Side-chain replacements in a nanobody against a ClbS/DfsB family protein

The target was a ClbS/DfsB family four-helix bundle protein from Chloroflexota.

Target sequence: MMAVPIAKVVLLDNIQTGYKQFETMLAPLSEEQMITPNVNGAWSIKDNIAHLTSWQSYVLRQLQGVMTGKEPPEFLPGLSTEDEENEHFYQENKDRPLSEVLAAFRVSYQRVLASVQSMSEETLNAPFPWEEGRIVWTLIAGNTYGHYQEHGNIIERWLA

Starting nanobody, numbered sequentially along the chain: QWQLVESGGGLVQAGGSLRLSCTASGFTVSTNDMAWYRQTAGNEREWVAFINFAGSTIYAKSVKGRFTISRDNAKNTVYLQMNSLKPEDTAVYYCATMGLGGRGRALVPYWGQGTPVTVSS

Modelled complex:
Amino acid sequence: MMAVPIAKVVLLDNIQTGYKQFETMLAPLSEEQMITPNVNGAWSIKDNIAHLTSWQSYVLRQLQGVMTGKEPPEFLPGLSTEDEENEHFYQENKDRPLSEVLAAFRVSYQRVLASVQSMSEETLNAPFPWEEGRIVWTLIAGNTYGHYQEHGNIIERWLA
Amino acid sequence: QWQLVESGGGLVQAGGSLRLSCTASGFTVSTNDMAWYRQTAGNEREWVAFINFAGSTIYAKSVKGRFTISRDNAKNTVYLQMNSLKPEDTAVYYCATMGLGGRGRALVPYWGQGTPVTVSS
Repeated sequence: MMAVPIAKVVLLDNIQTGYKQFETMLAPLSEEQMITPNVNGAWSIKDNIAHLTSWQSYVLRQLQGVMTGKEPPEFLPGLSTEDEENEHFYQENKDRPLSEVLAAFRVSYQRVLASVQSMSEETLNAPFPWEEGRIVWTLIAGNTYGHYQEHGNIIERWLA
Repeated sequence: QWQLVESGGGLVQAGGSLRLSCTASGFTVSTNDMAWYRQTAGNEREWVAFINFAGSTIYAKSVKGRFTISRDNAKNTVYLQMNSLKPEDTAVYYCATMGLGGRGRALVPYWGQGTPVTVSS
């Protein structure tokens, strides 16, 4: 199956729209609702937000490597599965105050958006230099609006 | 299990119109990014029109003002209304969606089989 190319303007619009929709879902929620555990597995809404932030940080690391032409150092050395990485992020963030988690999410989103704005459409549609077969924009999209949709749906089902 | 089925292609004279349909099964069009692409002989597929999960639309420069992408969520169907057709619009038209998959949960494309459109001069 051939890779689907994307226009840069479309990618930027999707990221911004997805973020705004996710933030709109959060806006009416109380702090008590956002820290209540067991939304999905052990996670609270706060834990889901920290998870999204952690994966946006991974994306920023990969994009820095693309822009400098240098493969980034190993992501989370000693961990071999995505489940282990997700558990690591959960343990790292579970005791952080909600206000800090929300601020970090917004900052990481802004940094991803700025990185995409600085990249050419050609680079966004090319594979990563060190990972054949993975197109740069697809990792960005999956860990922004794709992730916002996935976890937003989880949260909305729990709230219903 | 996920399936996209395009229809509505055919032969039409320049200046004419066609409406392409893309019906999805196994997933919901209203919660996914949907696109139309086209492929002319000897060339790579190019995007034509895009509708994001929130309903915002964007068009390739070559079709803007002539083509309209829309969706009918009750029928789980995406449309491409093609007006003022030109011989240069002759192509196989593909419907596509993006879903989560692959390493790091990247978006991965799912393609339909395509529907051919021929615009005679």

All structures and outcomes here came from computed predictions, not from measurements.

The first step, Gly104Arg in CDR3, was predicted to strengthen binding. Glycine had offered only a backbone hydrogen bond to target Asn143. Arginine kept that bond, lay against target Trp55 and Tyr58, hydrogen-bonded to the tyrosine and formed a salt bridge with target Glu85. A long side chain with a positive tip probably suited this mix of aromatic and acidic residues. The variant became the parent, the best design so far and the basis for the next comparison.

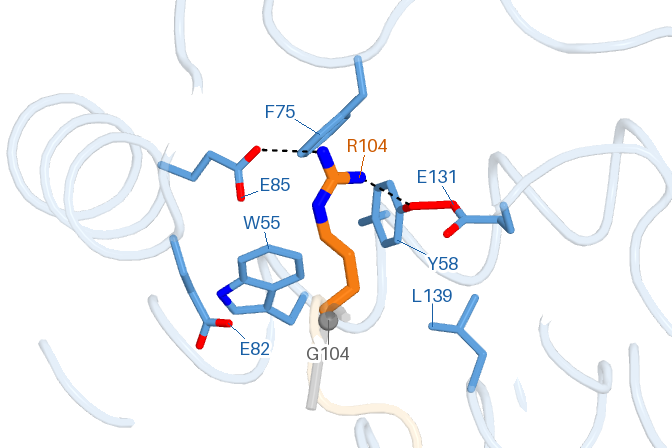
Gly104Arg near target Trp55, Tyr58 and Glu85, with the old side chain in gray, the new one in orange and target residues in blue. These views use one predicted model apiece and draw its polar contacts as dashes; a bond that most other predictions lack is treated as absent in the text.

With Met98Phe, also in CDR3, the modelled interaction got stronger. Both side chains rested against target Val4 and Trp137, so the partners did not change. A rigid aromatic ring may simply have fitted this hydrophobic patch better than flexible methionine. Elsewhere, binder Trp111 gained contact with target Met2, while binder Ile58 lost touch with target Val9. Phe98 was carried forward.

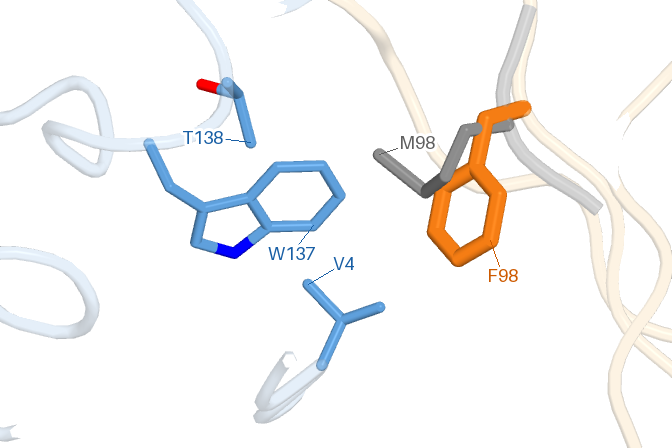
Met98Phe beside target Val4, Trp137 and Thr138.

Leu107Ser in CDR3 was predicted to weaken binding greatly. Leucine had covered target Ala141, Gly142 and Tyr145, while its backbone hydrogen-bonded to that of target Thr138. The serine variant could not be placed reliably on the target, so its contacts were unknown. A small polar side chain presumably could not replace leucine's nonpolar bulk against this helix. The parent kept Leu107.

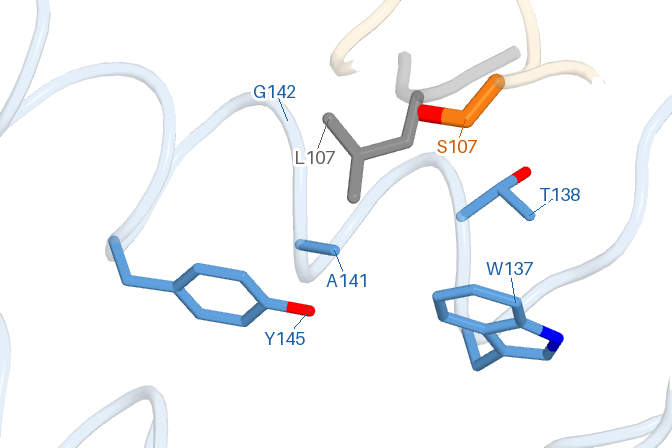
Leu107Ser with target Thr138, Ala141, Gly142 and Tyr145.

The CDR1 variant Asp33Val was predicted to bind more tightly. Aspartate had hydrogen-bonded to target Asn14, whereas valine only grazed that residue and target Tyr145. A new hydrogen bond appeared between binder Ser56 and target Asp13. Valine's own contacts hardly explained the gain, but partly burying a carboxylate can cost more than a hydrogen bond repays, so removing the charge may have helped. Val33 joined the parent.

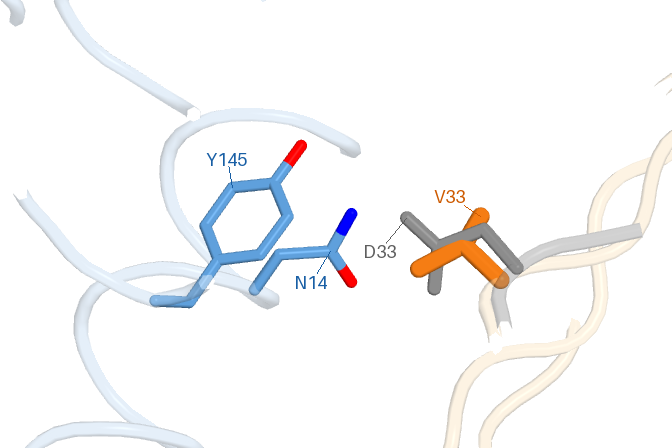
Asp33Val next to target Asn14 and Tyr145.

Ser56Arg in CDR2 left predicted binding about the same. Serine's hydrogen bond to target Asp13 gave way to packing and a salt bridge with the same residue. Binder Arg103 also paired with target Glu131, but came close to the positive charge of target Arg134. Trading one polar interaction for another apparently brought little, and Ser56 stayed.

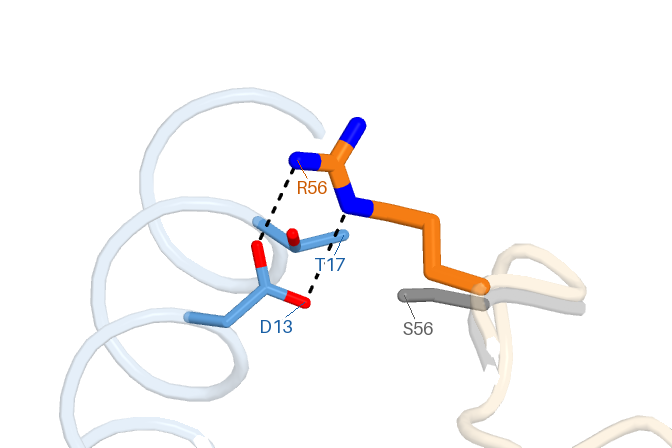
Ser56Arg alongside target Asp13 and Thr17.

The modelled interaction became much weaker with Phe53His in CDR2. Phenylalanine had spread across target Asn14, Thr17, Gly18, Gln21 and Tyr145. Histidine retained the tyrosine contact and hydrogen-bonded to target Gln21, but gave up the rest. The larger, nonpolar ring probably covered the helix surface around the glycine in a way that a new hydrogen bond could not replace. The replacement was dropped.

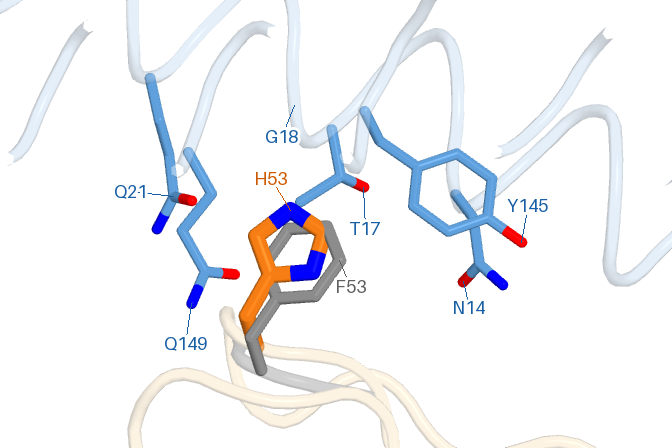
Phe53His among target Asn14, Thr17, Gly18, Gln21 and Tyr145.

Phe98Tyr was predicted to weaken binding sharply. Tyrosine still met target Val4 and Trp137, although contacts were lost between binder Leu100 and target Gly146 and between binder Arg105 and target Glu82. The added hydroxyl may have been awkward to accommodate in this parent, but the contacts did not account for so large a drop. Phe98 was retained.

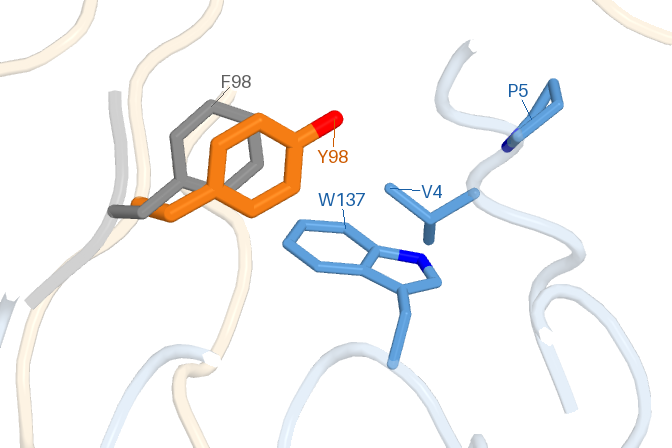
Phe98Tyr with target Val4, Pro5 and Trp137.

Leu100Arg in CDR3 made little difference to the modelled interaction. Leucine had lain over target Gly142, Gly146 and Glu150, and arginine instead formed salt bridges with target Glu82 and Glu150. Binder Arg103 also lost its backbone hydrogen bond to target Arg134. The new charge pairs seemed only to balance what was given up, so the parent was unchanged.

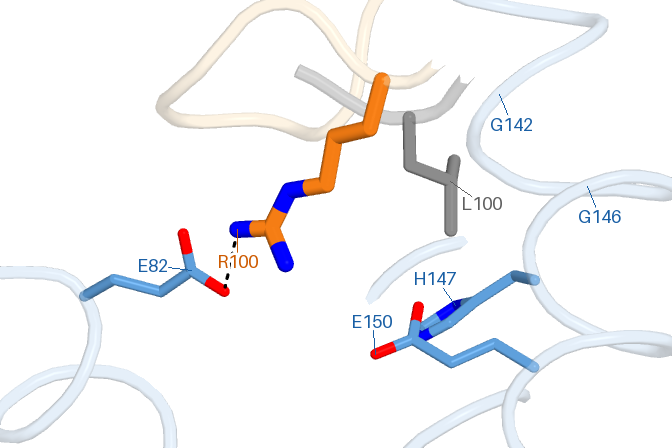
Leu100Arg near target Glu82, Gly142, Gly146 and Glu150.

Ile58His + Phe98Tyr was predicted to bind about as tightly as the parent. In CDR2, histidine kept isoleucine's contacts with target Val9 and Val10 and added packing and a hydrogen bond to target Asp13. Binder Tyr98 touched target Trp137 but no longer Val4. Since Phe98Tyr alone had done much worse on the same parent, His58 appeared to compensate, perhaps through its new bond. Neither replacement was adopted at this step.

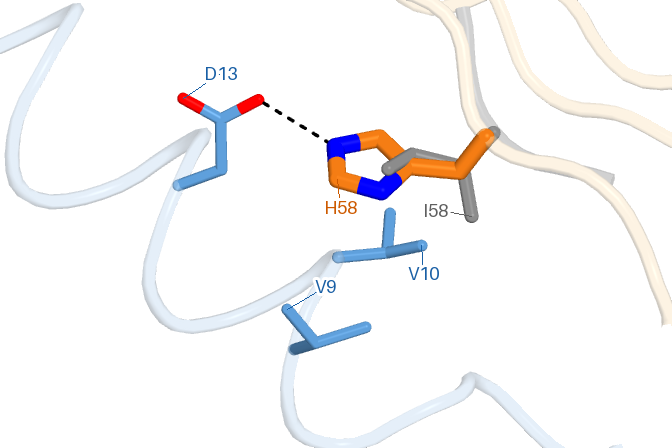
Ile58His beside target Val9, Val10 and Asp13.

The Phe98Leu variant was predicted to bind far more weakly. Leucine reached the same target residues as phenylalanine, Val4 and Trp137, while binder Ala106 lost contact with target Thr138. Hydrophobicity alone was apparently not enough here, and a branched side chain may have matched the tryptophan less well than a flat ring. The variant was set aside.

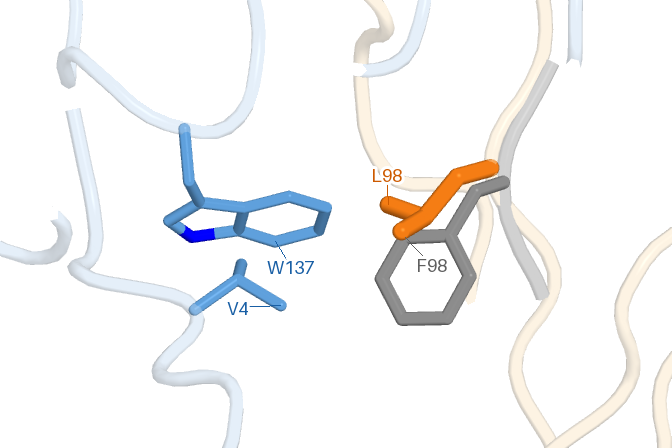
Phe98Leu next to target Val4 and Trp137.

Phe98Met, which restored the starting residue, made the modelled interaction much weaker. Methionine still touched target Val4 and Trp137, but binder Leu100 came away from target Gly142 and Gly146, and binder Phe53 from target Asn14. This agreed in direction with the second step and suggested that the ring also helped seat other parts of the interface. Phe98 remained in the parent.

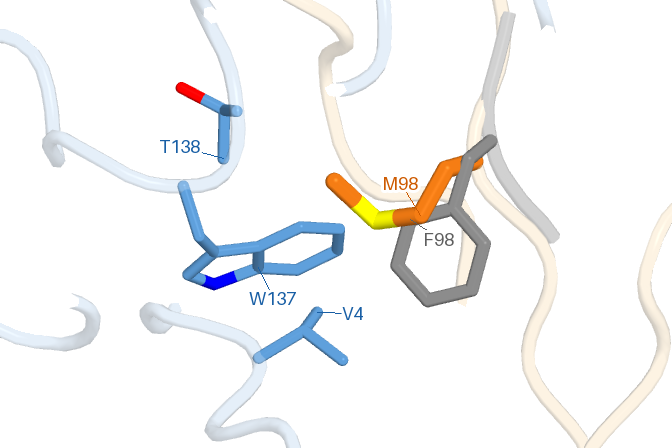
Phe98Met with target Val4, Trp137 and Thr138.

Phe53Glu was predicted to weaken binding by a wide margin. In place of the ring's broad coverage, glutamate only brushed target Gly18, Gln21 and Gln149, and it found no salt-bridge partner. Binder Asn52 also exchanged its hydrogen bond to target Asn14 for one to Thr17. As with histidine, lost packing was the likely cause, and Phe53 was kept.

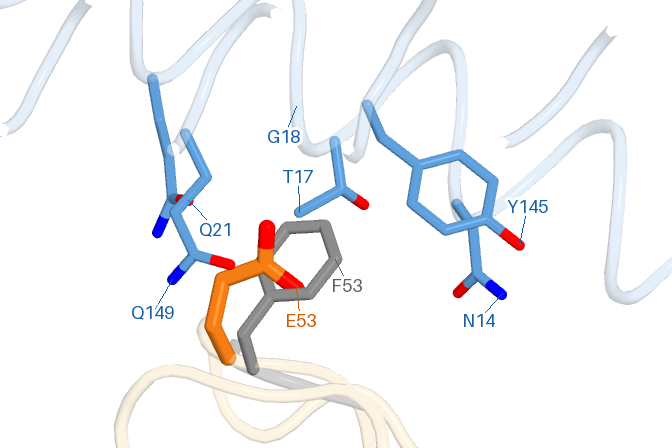
Phe53Glu among target Asn14, Thr17, Gly18, Gln21, Tyr145 and Gln149.

With Leu100Ile, predicted binding was essentially unchanged. Leucine had sat against target Gly142, Gly146 and Glu150, whereas isoleucine made only glancing contact with Gly142 and Glu150. Together with the arginine result, this suggested that close packing by this side chain was not essential. Leu100 stayed in place.

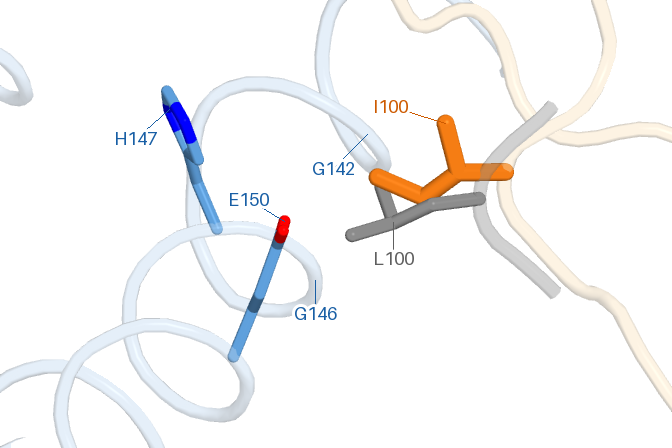
Leu100Ile near target Gly142, Gly146, His147 and Glu150.

Thr31Val + Leu107Trp was predicted to bind much more weakly. In CDR1, valine preserved threonine's backbone hydrogen bond to target Gln149. Tryptophan kept leucine's contacts and extended to target Gly146, while binder Leu100 lost its hold on target Gly142, Gly146 and Glu150. The bulky ring may have crowded the loop, but neither replacement was tested alone, so the loss could not be assigned to one of them. Both were discarded.

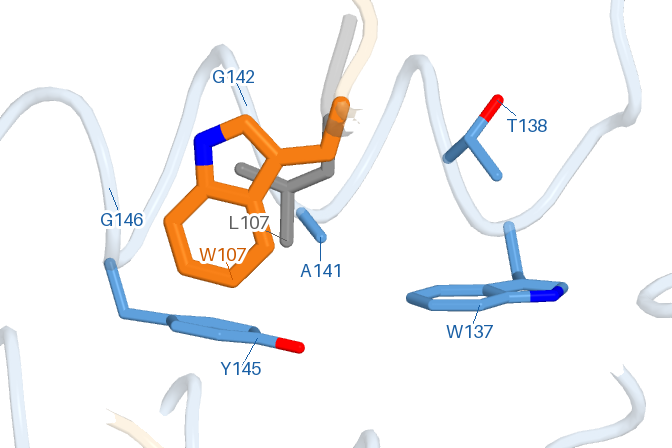
Leu107Trp alongside target Thr138, Ala141, Gly142, Tyr145 and Gly146.

The modelled interaction got stronger with Ile58His + Arg105His. Binder His58 again kept the contacts with target Val9 and Val10 and added a hydrogen bond to target Asp13. In CDR3, Arg105 had formed salt bridges with target Glu82 and Glu150. Histidine instead nestled against target Trp55, Glu82 and His147 and hydrogen-bonded to target Glu82 and Asn143. Binder Arg103 also gained a salt bridge to target Glu131, while approaching the like-charged target Arg134. Compact rings that both pack and hydrogen-bond plausibly suited these partly polar sites, although the share of each replacement was unresolved. Both entered the parent.

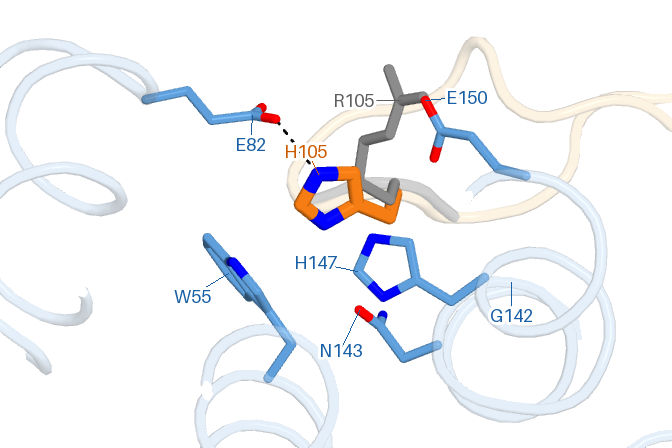
Arg105His among target Trp55, Glu82, Asn143, His147 and Glu150.

Phe50Trp in CDR2 had no appreciable effect on predicted binding. Either ring rested on target Ile6 and Val10, so the larger one gained no new partner. Phenylalanine seemed sufficient for this patch and was retained.

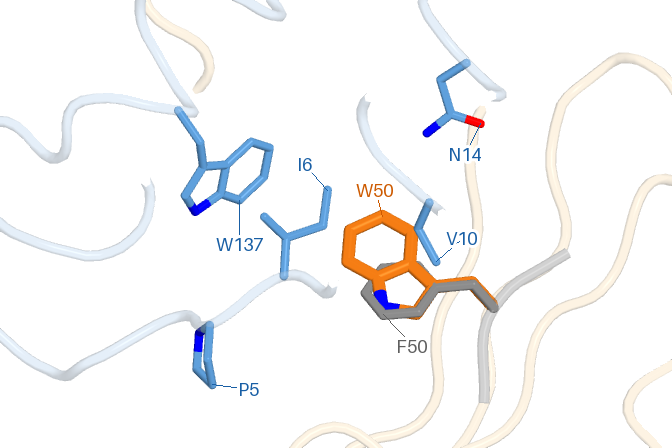
Phe50Trp with target Pro5, Ile6, Val10, Asn14 and Trp137.

The best design overall carried Asp33Val + Ile58His + Met98Phe + Gly104Arg + Arg105His and was predicted to bind far more tightly than the starting nanobody, with a confidently modelled interface.

Its sequence: QWQLVESGGGLVQAGGSLRLSCTASGFTVSTNVMAWYRQTAGNEREWVAFINFAGSTHYAKSVKGRFTISRDNAKNTVYLQMNSLKPEDTAVYYCATFGLGGRRHALVPYWGQGTPVTVSS

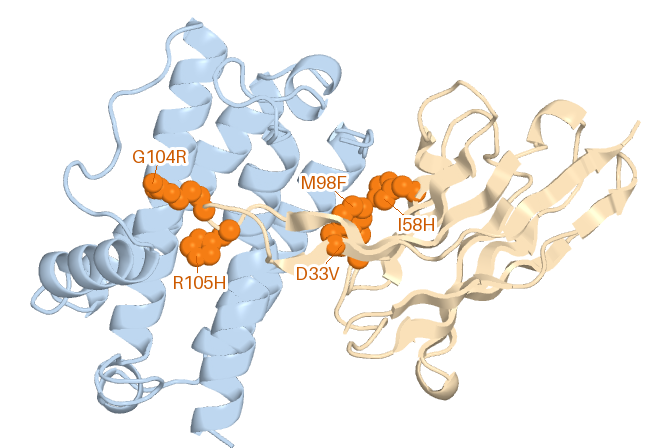
The whole final complex, with the target in pale blue, the binder in pale orange and the side chains that differ from the start as orange spheres.

Against this target, the predictions favored well-fitted hydrophobic side chains at three binder positions: Phe53 over the surface around target Gly18, Phe98 against target Val4 and Trp137, and Leu107 against target Ala141, Gly142 and Tyr145. Around these, they favored arginine at binder position 104 to reach target Trp55, Tyr58 and Glu85, and a small, uncharged valine at binder position 33. Histidines at binder positions 58 and 105 were favored as a pair, each combining packing with a hydrogen bond to an acidic target residue.

Binder positions 50, 56 and 100 tolerated the replacements tried, and new salt bridges from the latter two brought no predicted gain. The predictions argued against polar or charged substitutes for Phe53, serine at 107, and tryptophan at 107 combined with valine at 31. At position 98 they disfavored leucine and methionine, and tolerated tyrosine only alongside His58, leaving phenylalanine the preferred side chain.